# Editing a minibinder against FlgN

The target is the FlgN protein from Eubacteriales.

Target sequence: MDEIIACLEQKVLLLTKIWNLTKQIEVRCMEPEVELDQLLELRGIYIERVNKCNSLIQKLTKNFPAEQQEHLTRIFRQDLSDDQCNSNEERKILKLTRDCAEILQKAGALDKAARETLNKQCMELKEKINQFRKEEKDYTLYRNIK

Starting binder: SEIEELLEFVENFLEALEKSDLSTDRKIQLLKIVYKMVAIVKKARKLRKNDDDDDDDDDEEQIKEAIEALKELKESL

Predicted complex (target, then binder):
Amino acid sequence: MDEIIACLEQKVLLLTKIWNLTKQIEVRCMEPEVELDQLLELRGIYIERVNKCNSLIQKLTKNFPAEQQEHLTRIFRQDLSDDQCNSNEERKILKLTRDCAEILQKAGALDKAARETLNKQCMELKEKINQFRKEEKDYTLYRNIK
Amino acid sequence: SEIEELLEFVENFLEALEKSDLSTDRKIQLLKIVYKMVAIVKKARKLRKNDDDDDDDDDEEQIKEAIEALKELKESL
Repeated sequence: MDEIIACLEQKVLLLTKIWNLTKQIEVRCMEPEVELDQLLELRGIYIERVNKCNSLIQKLTKNFPAEQQEHLTRIFRQDLSDDQCNSNEERKILKLTRDCAEILQKAGALDKAARETLNKQCMELKEKINQFRKEEKDYTLYRNIK
Repeated sequence: SEIEELLEFVENFLEALEKSDLSTDRKIQLLKIVYKMVAIVKKARKLRKNDDDDDDDDDEEQIKEAIEALKELKESL
């Protein structure tokens, strides 16, 4: 239990760093000359460390009896209320799981907004470029006739 | 024309950007350069239209400067 709690506490810290880096990246990407590579690389390192935390939590969970594994799996899925936890340790695990889910939801909302912005901007630019290309052909023909 | 060739390049660049493995934020950053190119094209076309209406040599020189700015932005991509 204590090892799982320690892993979840580390996961919350890493996800918070990822969320803060995502906010910084999205502000800075509005400026074409600002270098993003170091921020993108650092976020990738934190994401990989979160993946390792998840793997370790799964390994630690498998060391419990099958009944306790099923109970922990319900907690990780947030299929339990606080009243259905069997100990203060389990309530702490549930709280930390909710904290992770909230941070992921916030980071996911930023990512969704960025993808919507990208799609809108690409569509807008394609339409403008296509219109300019048509007008350029018409202008060239007009000048040559005149 | 040089403007038409630049526009074709930018159109091909946008298609390549969409298909690339770059992060969403990196793609958005590169699109800011494309927005600058589109703005310069719009300005150059407006200047060219005004020049056709009068014989002001300053408009022709500004058009040439806009085309050179577009070529520099193309090289930055």

All structures and binding outcomes here are computed, and none has been measured.

## I3R and E8Y

On the binder's first helix, I3 rests against target E136 and E8 against target R133. What do I3R and E8Y do?

Prediction: The design ranks far lower than the start, which remains the running best. R3 forms a salt bridge with E136, but Y8 hardly reaches R133 and binder S1 loses its hydrogen bond to E136. Those losses may outweigh the bridge.

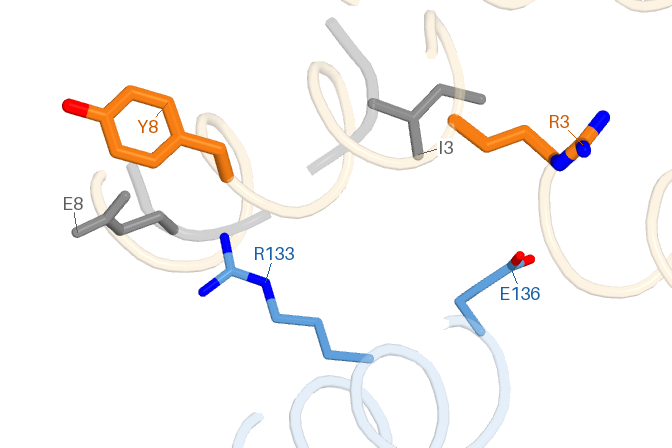
I3R and E8Y beside target R133 and E136, with old side chains gray, new ones orange and target residues blue. The close-ups each come from a single predicted structure, whose polar contacts are dashed; some don't hold up in repeat predictions, and the text doesn't count them.

## E11D, L14F, I28L and L31Q

Binder E11 pairs with target R133, and L14 meets target L125 and K126. On the second helix, I28 and L31 share target L118. What follows from E11D, L14F, I28L and L31Q?

Prediction: The ranking is about level, and the start stays. The binder sits differently, with no edited residue in steady contact, so the tie says little about the original interface.

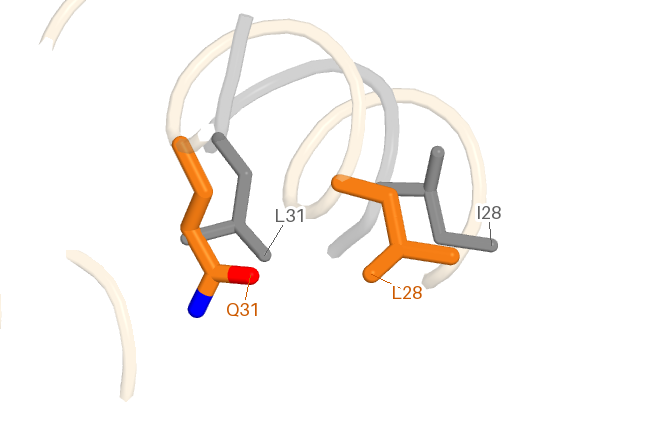
The binder around I28L and L31Q.

## E11K and R26E

Binder E11 also touches target I129, while R26, on the second helix, grazes target L36 and D37. Can E11K and R26E reverse both charges?

Prediction: The design falls far behind, with no reliable placement on the target. Repulsion from R133, and perhaps D37, is a plausible cause.

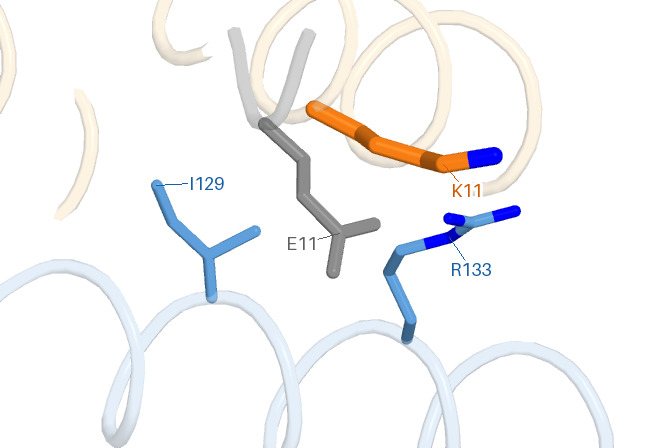
E11K with target I129 and R133.

## I3R and V41L

Binder I3 lies against target E136, and second-helix V41 against target F132. How does I3R fare alongside V41L?

Prediction: It ranks far lower. R3 bridges to E136 and L41 still meets F132, while binder D52 lets go of target Y139. These modest changes hardly explain the drop.

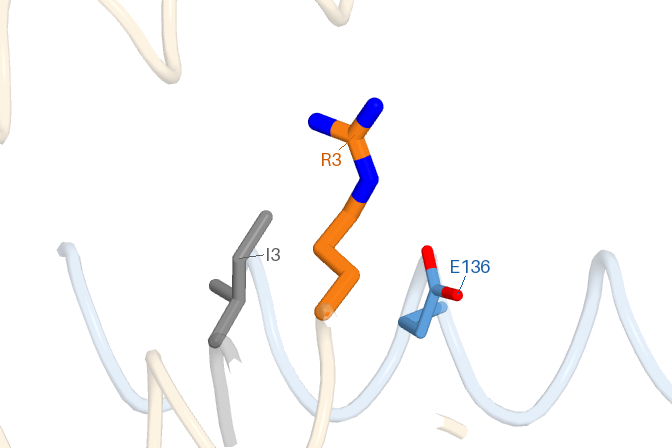
I3R beside target E136.

## E11N, L14F, D25E and R26F

Binder E11 and L14 hold target R133 and L125, D25 pairs with target R43, and R26 brushes target L36. What about E11N, L14F, D25E and R26F?

Prediction: The edits are expected to impair binding severely, and no dependable pose emerges. Losing E11's charge may contribute, though no edit is isolated.

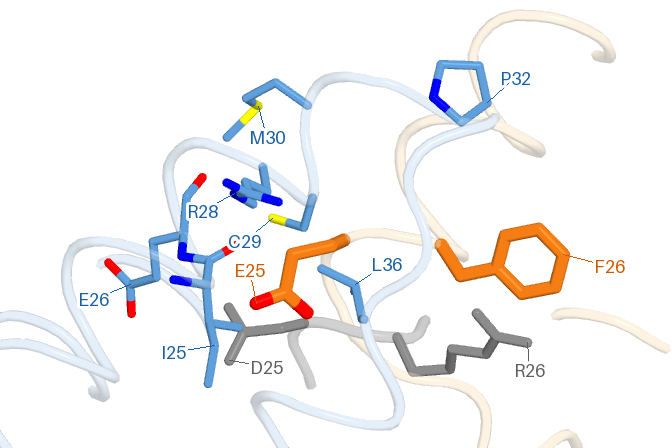
D25E and R26F near target I25, E26, R28, C29, M30, P32 and L36.

## T24A, Y35K, R48Q and D52N

Along the binder's second helix, T24 touches target A114, R115 and L118, Y35 meets Q121 and L125, and R48 pairs with E136. Loop residue D52 contacts target Y139 and R143. Where do T24A, Y35K, R48Q and D52N leave the design?

Prediction: It comes out behind. A24 keeps only A114, K35 hydrogen-bonds to Q121, and Q48 and N52 disengage. Lost packing and salt bridges probably both count.

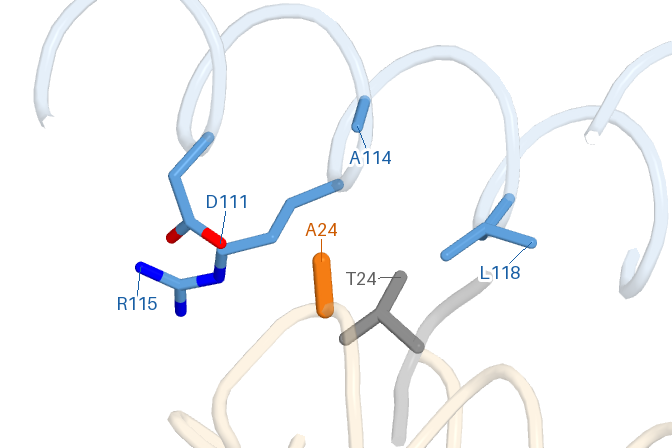
T24A with target D111, A114, R115 and L118.

## L14F and K32F

Binder L14 sits on target L125 and K126, and second-helix K32 on target M30. Do the aromatic rings of L14F and K32F suit these spots?

Prediction: The design ranks far lower. The binder shifts and neither ring finds a lasting contact, suggesting a poor fit in the original arrangement.

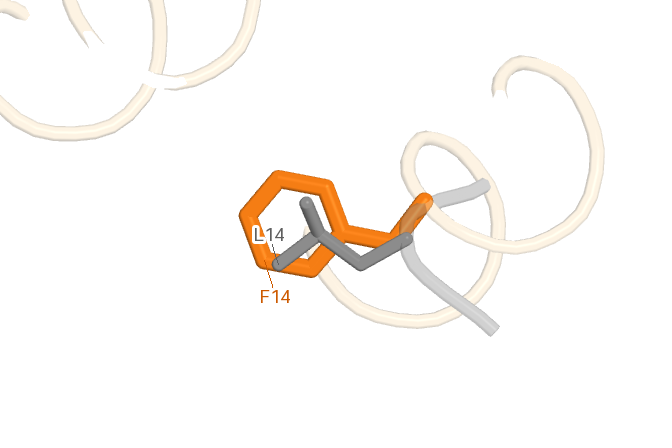
The binder around L14F.

## S1D, E4R, E11K and R26K

At the binder's tip, S1 and E4 contact target E136. E11 pairs with target R133, and R26 skims target L36 and D37. What comes of S1D, E4R, E11K and R26K?

Prediction: The design lands far behind, in another pose. K26 now reaches target F132 and E136, while the other edited residues lose their hold. Added positive charge may turn the first helix away from R133.

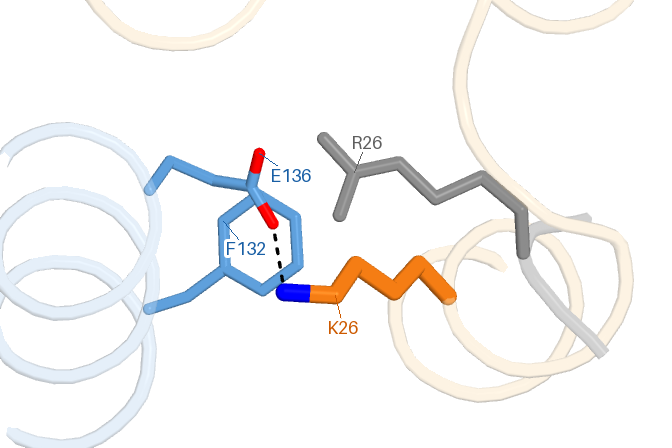
R26K with target F132 and E136.

## E18Q and R48D

First-helix E18 of the binder pairs with target K126, and R48 contacts target E136 and Y139. What happens with E18Q and R48D?

Prediction: They are predicted to impair binding. Q18 hydrogen-bonds to K126 and touches target C122, but D48 has no steady partner. A short acid is probably ill-suited to facing E136.

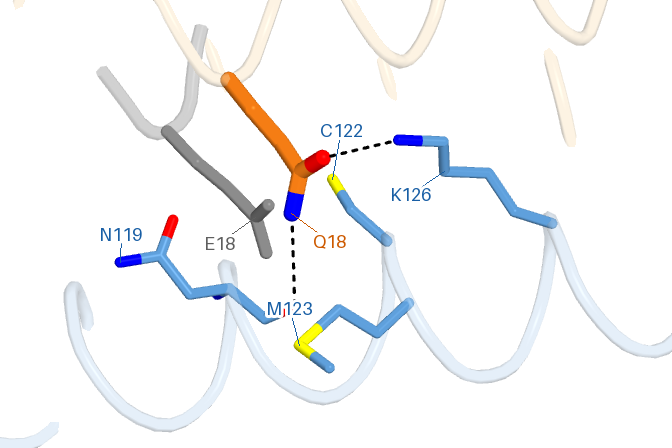
E18Q among target N119, C122, M123 and K126.

## E8D and V34T

Binder E8 leans on target R133, and second-helix V34 on target L125. Do E8D and V34T matter?

Prediction: The ranking hardly moves, so the start remains the running best. D8 forms a salt bridge with R133, and T34 still touches L125. Keeping the charge at one site and the branched shape at the other may explain the tolerance.

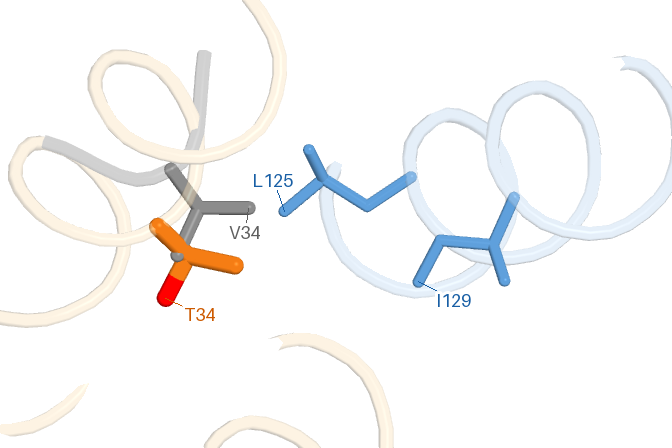
V34T with target L125 and I129.

## E4A, E8R, R45S and R48K

Binder E4 and E8 touch target E136 and R133, while second-helix R45 and R48 pair with target E135 and E136. How do E4A, E8R, R45S and R48K compare?

Prediction: The design ranks far lower and cannot be placed with confidence. R8 may repel R133, and serine probably cannot cover target F132 as R45 did.

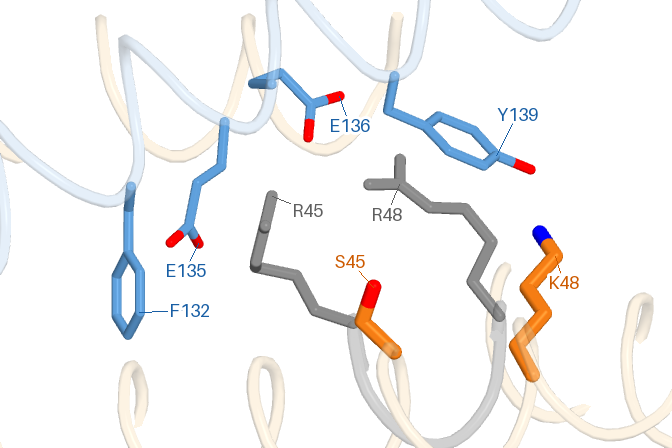
R45S and R48K near target F132, E135, E136 and Y139.

## R48N and D52R

Binder R48 and D52 form salt bridges with target E136 and R143, respectively, and both touch target Y139. What is the effect of R48N and D52R?

Prediction: The design comes out far behind, its pose uncertain. Neutral N48 cannot form a salt bridge, and R52 would likely face a like charge.

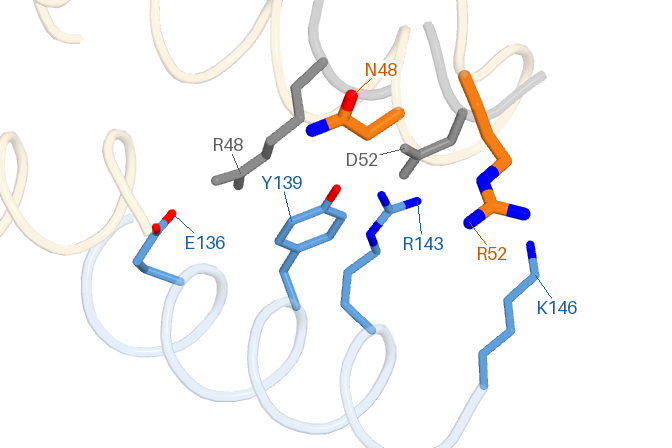
R48N and D52R near target E136, Y139, R143 and K146.

## D25H and I28W

Binder D25 pairs with target R43 but sits near the acidic target E26. I28 touches target C29, A114 and L118. Is there room for D25H and I28W?

Prediction: The result is roughly a tie, and the start is kept. H25 meets target L40, and W28 spreads across target C29, M30, L118 and Q121. New packing may offset the lost salt bridge.

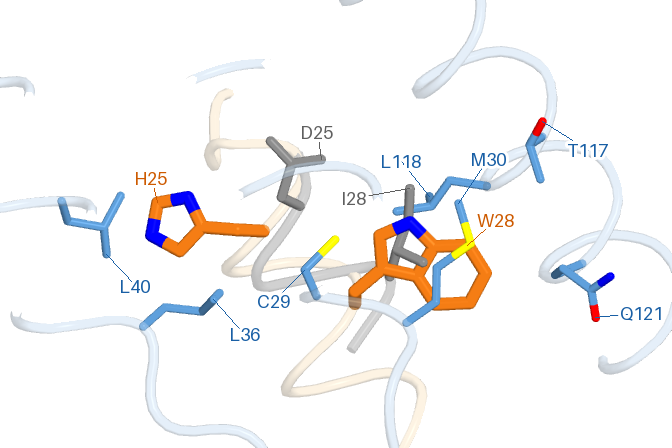
D25H and I28W among target C29, M30, L36, L40, T117, L118 and Q121.

## K32R and R45F

Binder K32 touches target M30, while R45 lies on target F132 and pairs with E135. What do K32R and R45F bring?

Prediction: They are predicted to improve binding, and this design becomes the running best. R32 hydrogen-bonds to the backbone of target C29, E31 and V34, and F45 rests on F132 and E135. Arginine's extra hydrogen-bond donors, the aromatic packing, or both could be responsible.

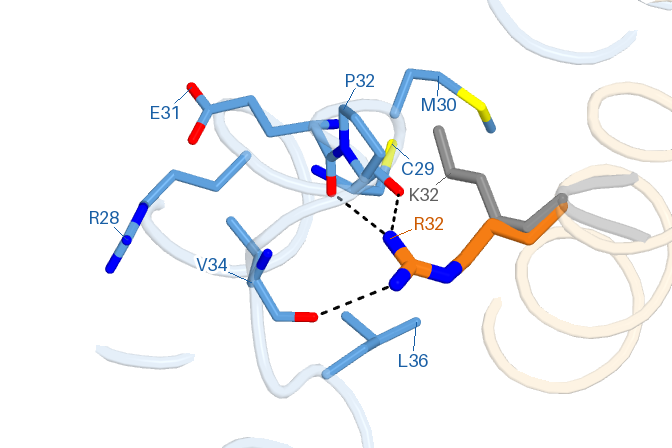
K32R beside target R28, C29, M30, E31, P32, V34 and L36.

## L14A and I28L

In the running best, binder L14 contacts target C122, L125 and K126, and I28 contacts target C29 and L118. How do L14A and I28L fare?

Prediction: The design ranks far lower and is dropped. L28 keeps isoleucine's partners, but A14 only grazes L125 and K126. Lost hydrophobic packing at position 14 is the likelier cause.

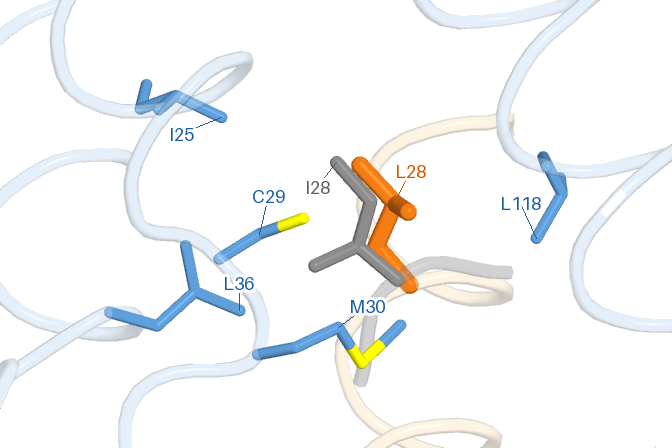
I28L with target I25, C29, M30, L36 and L118.

## I3L, V10L, E11K and Y35E

Binder I3, V10 and E11 meet target E136, I129 and R133, respectively, and Y35 lies on target M30 and L125. What results from I3L, V10L, E11K and Y35E?

Prediction: The design finishes far behind, in a different pose. L3 barely reaches E136, L10 spreads to target F132 and R133, and E35 meets target L125 and K128. K11 touches R133 without a salt bridge, again suggesting a charge mismatch.

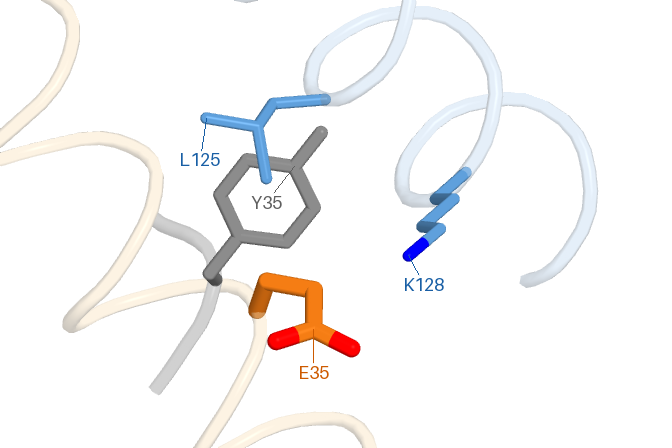
Y35E with target L125 and K128.

## L22A, D25E, I28A and V38Y

The backbone of binder loop residue L22 hydrogen-bonds to target R115. On the second helix, D25 pairs with target R43, I28 touches target C29 and L118, and V38 meets target K128 and F132. What about L22A, D25E, I28A and V38Y?

Prediction: The design comes out ahead and becomes the running best. A22 and A28 make only faint contact, E25 keeps the bridge to R43, and Y38 adds target L125. The broader ring may help, though its share cannot be separated.

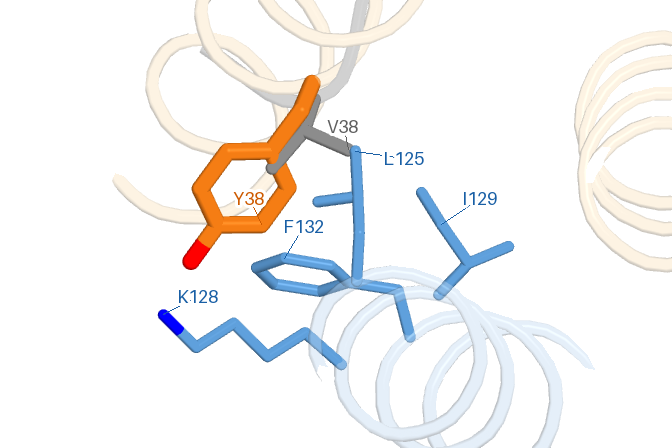
V38Y with target L125, K128, I129 and F132.

## What FlgN wants from a binder

That last design is the overall best, carrying L22A, D25E, I28A, K32R, V38Y and R45F. It ranks far higher than the start, with a confidently predicted interface.

Final binder: SEIEELLEFVENFLEALEKSDASTERKAQLLRIVYKMYAIVKKAFKLRKNDDDDDDDDDEEQIKEAIEALKELKESL

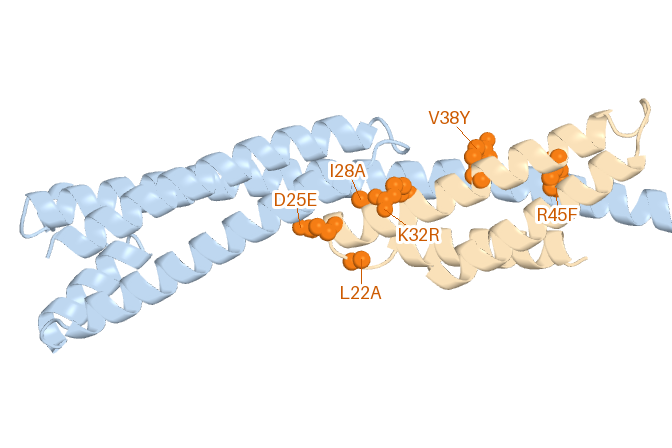
The final complex, with the target pale blue, the binder pale orange and side chains changed from the start as orange spheres.

The predictions favor hydrophobic cover along the target helix from L118 to F132. Binder L7, V10, L14, L31, V34 and V41 supply it, together with aromatic Y35, Y38 and F45. Position 28 seems flexible, since designs with alanine or tryptophan there hold up.

Around that strip, they favor matched charges: binder acids at 4 and 11 for target R133, at 15 for K126 and at 25 for R43. Arginine suits binder position 48, facing target E136, and position 32, which pairs with target D37 in the final model.

The predictions argue against lysine at binder position 11, arginine at 3, alanine at 14 and replacing R48. Every design with one of these edits ranks lower, though each also carries other edits, so the individual causes remain inferences.